Scientist: The target is heat shock protein 15 from Pseudomonadota: MDEQRLDKWLWCTRFLKTRSLAHDTIKAGRVSVNGVTAKPAKTVSVGDEIVINQPPYQFIVQVLGIAAQRVSAPLARTLYAETAASLEARESLAETLRLGHSHEDRTAGKLSKRDRRAREAMKRDSWRESP

The starting antibody Fv is: VH: EVQLVESGGGLIQPGGSLRLSCVVSGFTLSNYYMSWIRQAPGKGLEWVSVIFLTGNTYYADSVKGRFTISRDSSQNTLYLQMNSLRAEDTAVYYCARDSTELAAWGQGTLVTVSS VL: DIQMTQSPSPLSASVGDRVTITCQASQDIDDNLNWYQQKPGKAPKLLIHDASSLQAGVPSRFSGSGSGTDFTFTISSLQPEDIATYYCQQVDDKRRTFGGGTKVEIK

The predicted pose of the binder on its target:
Amino acid sequence: MDEQRLDKWLWCTRFLKTRSLAHDTIKAGRVSVNGVTAKPAKTVSVGDEIVINQPPYQFIVQVLGIAAQRVSAPLARTLYAETAASLEARESLAETLRLGHSHEDRTAGKLSKRDRRAREAMKRDSWRESP
Amino acid sequence: EVQLVESGGGLIQPGGSLRLSCVVSGFTLSNYYMSWIRQAPGKGLEWVSVIFLTGNTYYADSVKGRFTISRDSSQNTLYLQMNSLRAEDTAVYYCARDSTELAAWGQGTLVTVSS
Amino acid sequence: DIQMTQSPSPLSASVGDRVTITCQASQDIDDNLNWYQQKPGKAPKLLIHDASSLQAGVPSRFSGSGSGTDFTFTISSLQPEDIATYYCQQVDDKRRTFGGGTKVEIK
């Protein structure tokens, strides 16, 4: 398999929980391939660079492989490589949100609770929330 | 305001080496795909190289193995190292922010490869 | 590499004429195509991105259309300041190739 539809790839690699959500995320302009905002019919292949904006977070990954079906989390992680800079930016933002939440957000949040709040914040078109 | 300023062009003999620099301002270099494009005198535009957000690099076949694109994010500067220069490398070299709607170009720097 | 074939080259037209430039890709590039204008001695200027989306500040007489392999750039009423060379560029692939250019002259 030399290429795959982007919506299927995002679903197979577990970036999005359903293929319908992956399709909608692409249609909303939140995913780019090789620097170009993608459309739902876009296909990807090994070596492509994908930017996924799930506000407040952003993922920058290189495609390493394609699976025919949605796979387990360990196998999914073998299908892409995230840059150290992308990972560090996401982890720094998560720490900032955790620290900022001690003054504005009244949750005593653990990382998992902050993950749920970050999911709500994904509606914003920014990887960094305002304080 | 977005600005890209190329430098380092000049006259060089065949076989020589030259490093072009592109200092950018008004944006963070590592957040964008960056490219070098060249134009030989009287000819069309030729894509030379691109550096991706991951740091992966791609080259035109005509320069692969001789040219290296790189960046220094702390200095907001893009580079093109040109080795084993040939007469056909003579061109104006443009630095560009490689984006669909946010494309931006410098004014270019002239490289002349001649005896 | 994706080959981009532009026609015509060159092109002569009168002020007020409708000018049409075509660009054909060697494979399906969806709408991932830019149109550039380059005036003598200047860097190229992006006019149209995503095949049909006009850049801010670009006059409405410029337009683009197409998807897949066949693309069209149109100047609805040619003006003296439109003397330039026009290039298409595909950005679907990692290697961002350009068309050969179309030099537009006023006769």

Colleague: All the structures here, and every gain or loss of binding, are computed rather than measured.

Scientist: Numbering each chain sequentially, would T to S at VH position 54 make binding worse or better?

Colleague: Better, by prediction, so this mutant becomes the baseline. Serine keeps both the backbone and side-chain hydrogen bonds to target E49, while shedding threonine's packing against target E49 and T83. The hydroxyl seems to be the useful part, and the methyl dispensable.

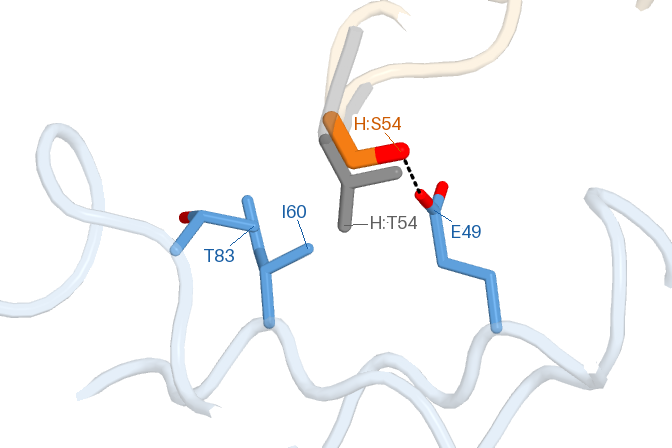
T to S at VH position 54 near target E49, I60 and T83, with the old side chain gray, the new one orange and target residues blue. These views use one predicted model apiece and draw its polar contacts as dashes; a bond that most other predictions lack is treated as absent in the text.

Scientist: I'm considering ordering Y to R at VH position 58 with D to L at VL position 92. Does that bind better or worse than the baseline?

Colleague: Far worse; predicted binding drops sharply. VH Y58 only grazes target G47, but VL D92 forms a salt bridge with target K42, which leucine cannot do. That is a plausible cause, though the mutant has no reliable placement on the target and neither substitution is isolated.

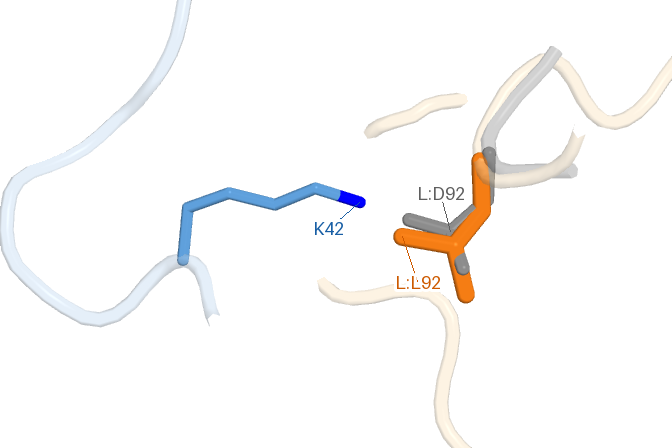
D to L at VL position 92, overlaid on the baseline pose beside target K42.

Scientist: What do Y to K at VH position 33 and T to W at VH position 100 do to binding?

Colleague: It is predicted to become much weaker, with no convincing bound arrangement. VH Y33 lies against target N34, G35 and E49, hydrogen bonding to E49 and the G35 backbone, while VH T100 rests on target V36. Lysine probably cannot replace that ring, and tryptophan may be too bulky.

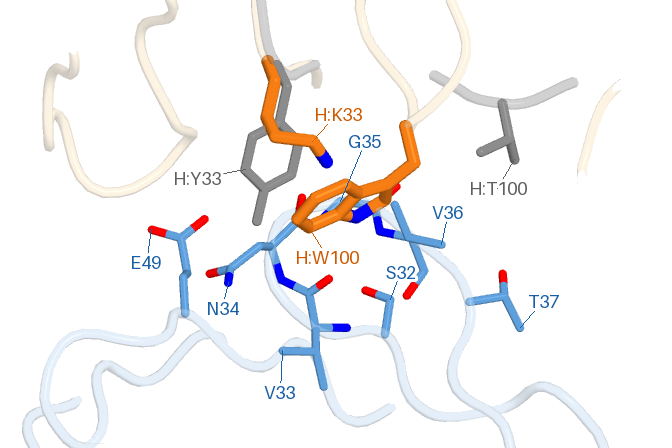
Y to K at VH position 33 and T to W at VH position 100, overlaid on the baseline pose near target N34, G35, V36 and E49.

Scientist: Does binding get worse or better with L to N at VH position 53 and K to E at VL position 94?

Colleague: Much worse, by prediction, and the new contacts are uncertain. VH L53 meets target I60, a hydrophobic partner less suited to asparagine. VL K94 pairs with target D48, so glutamate would presumably turn attraction into repulsion.

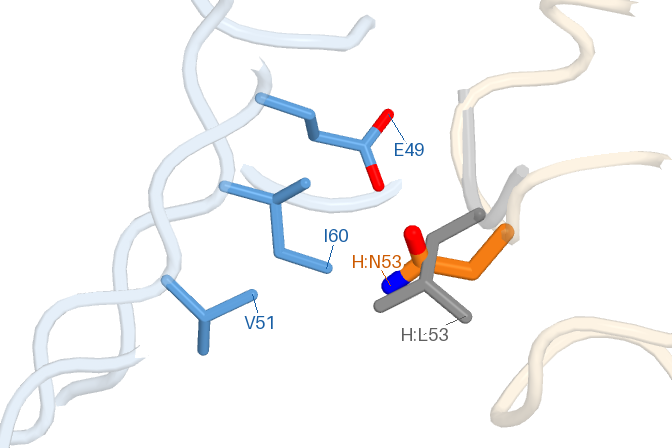
L to N at VH position 53, overlaid on the baseline pose near target E49, V51 and I60.

Scientist: With Y to N at VH position 33 and L to H at VH position 53, does the binder hold on more tightly?

Colleague: Seemingly not; its modelled grip loosens greatly, and no dependable pose emerges. Asparagine probably lacks the tyrosine's reach to target G35 and E49, and histidine is a more polar neighbour for target I60 than leucine. Either could be responsible.

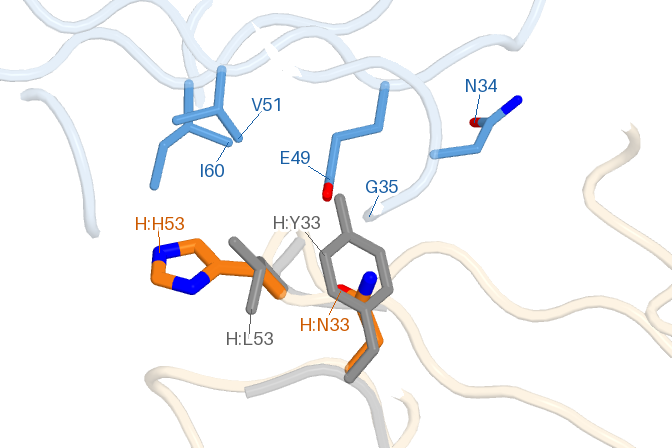
Y to N at VH position 33 and L to H at VH position 53, near target N34, G35, E49 and I60.

Scientist: Hypothetically, would S to P at VH position 54 make this a worse binder or a better one?

Colleague: Far worse, the prediction says, leaving no trustworthy complex. VH S54 hydrogen bonds to target E49 through both backbone and side chain. Proline has neither an amide hydrogen nor a hydroxyl, so it likely forfeits both bonds and may distort the loop.

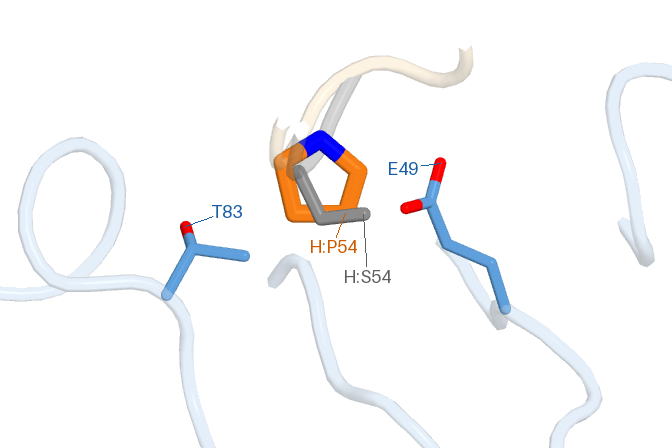
S to P at VH position 54, overlaid on the baseline pose near target E49 and T83.

Scientist: Suppose I order L to F at VH position 53 with T to S at VH position 100. Better or worse than the baseline?

Colleague: Worse; computed binding falls steeply, and the binder shifts. VH F53 contacts target V51 and I60 but lacks leucine's backbone hydrogen bond to target E49. VH S100 only brushes target V36, where threonine sat snugly. The added hydrophobic contact apparently cannot offset these losses.

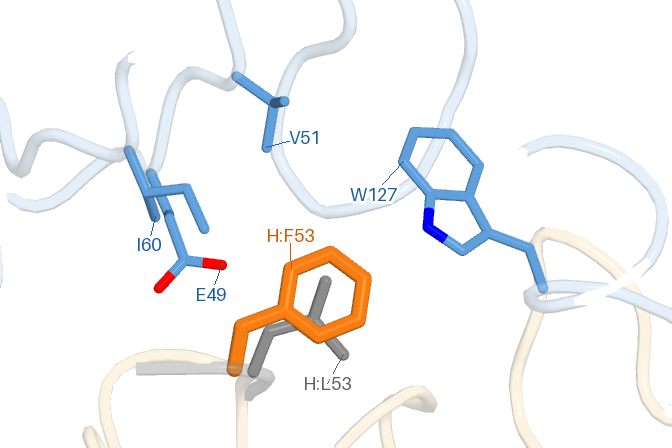
L to F at VH position 53 near target E49, V51, I60 and W127, with the old binder overlaid on the new pose.

Scientist: What follows from F to Y at VH position 52 with S to H at VH position 54?

Colleague: Binding is expected to become much weaker. VH F52 sits against target N34 and E49, and VH S54 bonds to that same glutamate. Both replacements are larger and may crowd it, but the mutant cannot be placed well enough to tell.

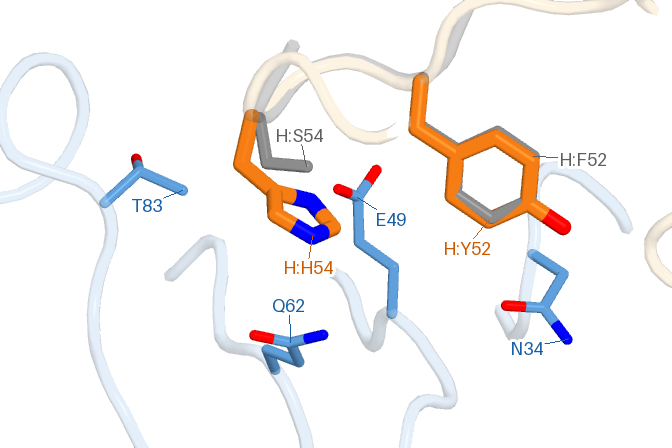
F to Y at VH position 52 and S to H at VH position 54, overlaid on the baseline pose near target N34, E49, Q62 and T83.

Scientist: Can you tell me whether binding gets worse or better with D to Y at VL position 30 and K to L at VL position 94?

Colleague: Worse, according to the prediction, so the baseline still carries only VH S54. VL D30 hardly reaches target K39, whereas tyrosine lies against target A41 and K42 and hydrogen bonds to the A41 backbone. However, the pose moves, and VL L94 merely skims target N34. Losing the salt bridge to target D48 may outweigh the new contacts.

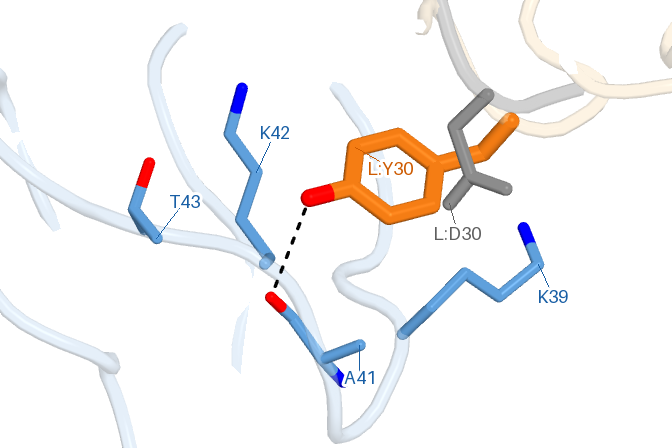
D to Y at VL position 30, near target K39, A41, K42 and T43.

Scientist: Does E to S at VH position 101 with N to D at VL position 32 give a tighter hold?

Colleague: Seemingly yes; predicted binding improves, and both join the baseline. VL N32 grazes target V36 and K42, while aspartate forms a salt bridge with that lysine. VH position 101 has no stable contact before or after, but neighbouring VH T100 gains hydrogen bonds to the backbones of target G35 and T37. Either substitution could contribute.

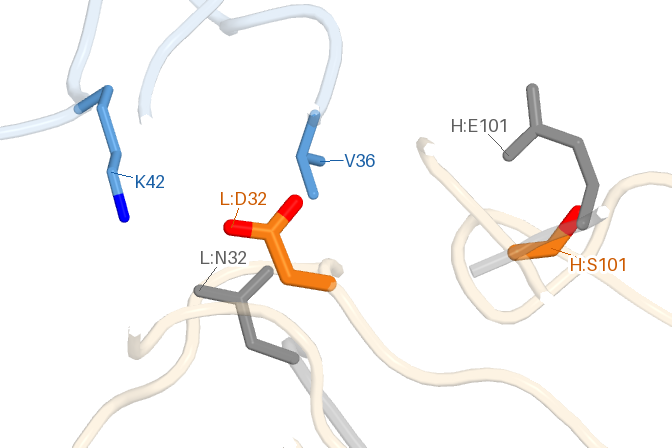
N to D at VL position 32 and E to S at VH position 101, with target V36 and K42.

Scientist: Would S to T at VH position 99 make binding worse or better?

Colleague: Far worse, as modelled. Either residue only brushes target G35 and V36, but VH T100 loses its packing on target V36 and its bond to the target T37 backbone, and VL K94 comes off target N34. The extra methyl may disturb the loop's seating.

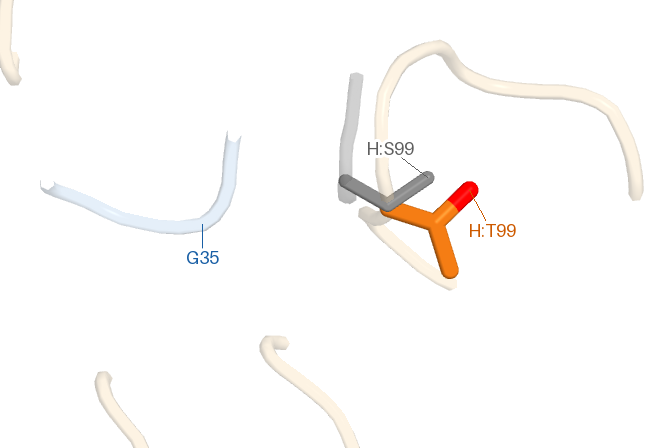
S to T at VH position 99, beside target G35.

Scientist: I'm weighing D to I at VL position 30 with D to N at VL position 50. Does that bind better or worse than the baseline?

Colleague: Better; computed binding improves, and both are carried forward. Each aspartate makes only glancing contact with target K39. VL N50 does the same, while VL I30 settles against target A41 and K42. That nonpolar contact may help, though it isn't isolated. The gain comes despite losing the salt bridge from VL D32 to target K42 and the backbone bond from VH T100 to target G35.

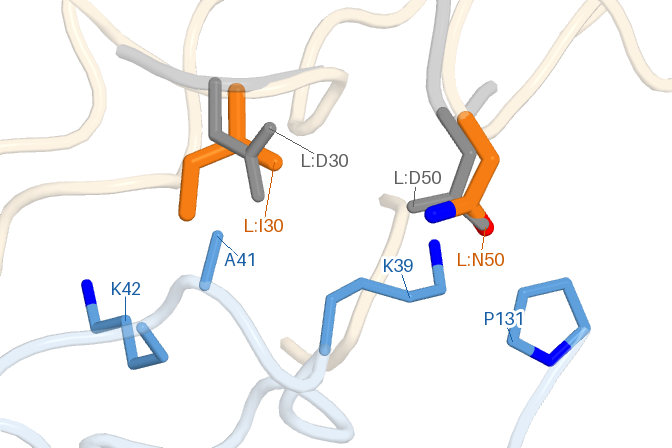
D to I at VL position 30 and D to N at VL position 50, near target K39, A41, K42 and P131.

Scientist: What consequence do K to H at VL position 94 and R to Y at VL position 96 have?

Colleague: Predicted binding becomes much weaker, without a credible docked arrangement. VL K94 touches target N34 and pairs with target D48, while VL R96 hydrogen bonds to the target N34 backbone. Removing both positive side chains probably undermines those interactions.

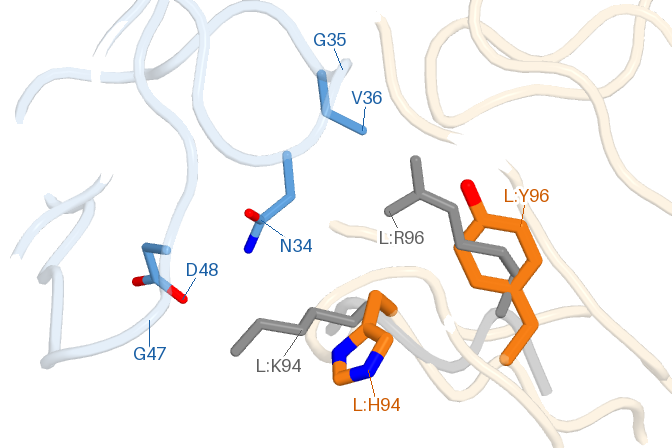
K to H at VL position 94 and R to Y at VL position 96, overlaid on the baseline pose near target N34, G35 and D48.

Scientist: On this baseline, does S to T at VH position 99 hold the target more tightly?

Colleague: Seemingly not; the modelled grip loosens greatly. Serine lightly touches target G35, V36 and E129, and threonine only G35. VH T100 again loses its bond to the target T37 backbone, suggesting that the harm passes through this neighbour.

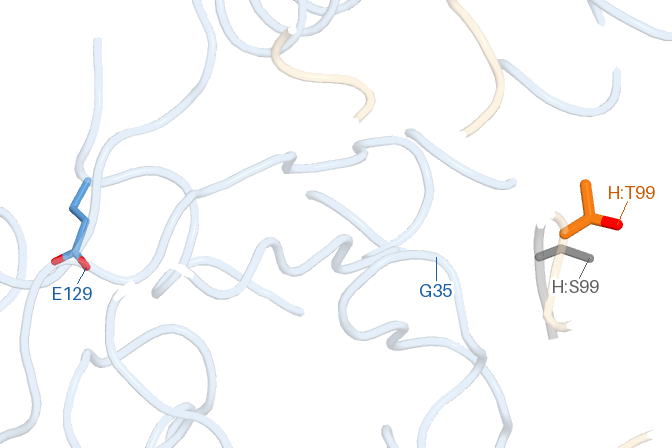
S to T at VH position 99, near target G35 and E129.

Scientist: Which design is best overall?

Colleague: The one carrying VH S54 and S101 with VL I30, D32 and N50. It has a confidently modelled interface and is predicted to bind far better than the start: VH: EVQLVESGGGLIQPGGSLRLSCVVSGFTLSNYYMSWIRQAPGKGLEWVSVIFLSGNTYYADSVKGRFTISRDSSQNTLYLQMNSLRAEDTAVYYCARDSTSLAAWGQGTLVTVSS VL: DIQMTQSPSPLSASVGDRVTITCQASQDIIDDLNWYQQKPGKAPKLLIHNASSLQAGVPSRFSGSGSGTDFTFTISSLQPEDIATYYCQQVDDKRRTFGGGTKVEIK

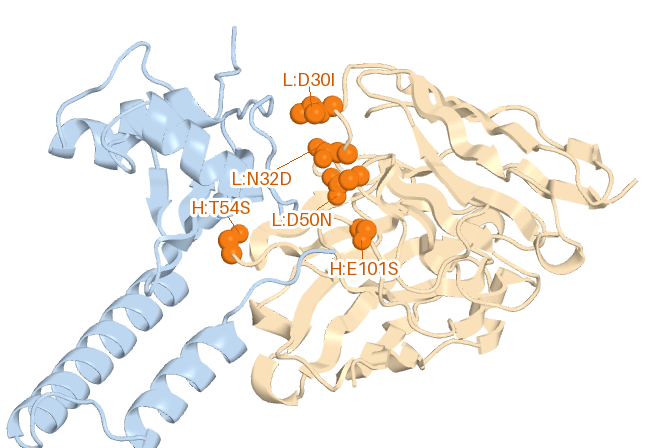
The whole final complex, with the target pale blue, the binder pale orange and side chains that differ from the start as orange spheres.

Scientist: So what does this target want from a binder?

Colleague: The predictions favor surrounding target E49 with aromatic VH Y33 and F52, the backbone of VH L53, and a small hydroxyl side chain at VH position 54. They favor nonpolar contact from VH L53 to target I60, VL I30 to target A41 and K42, and VL V91 and VH T100 to target V36, with that threonine also bonding to the target T37 backbone. Charges are complementary: VL D31 and D92 face target K39 and K42, and VL K94 faces target D48, while VL R96 bonds to the target N34 backbone.

They disfavor proline at VH position 54 and threonine at VH position 99. Replacing VH Y33 or L53, or removing the charge of VL D92 or K94, also looks risky, though that evidence comes only from paired substitutions.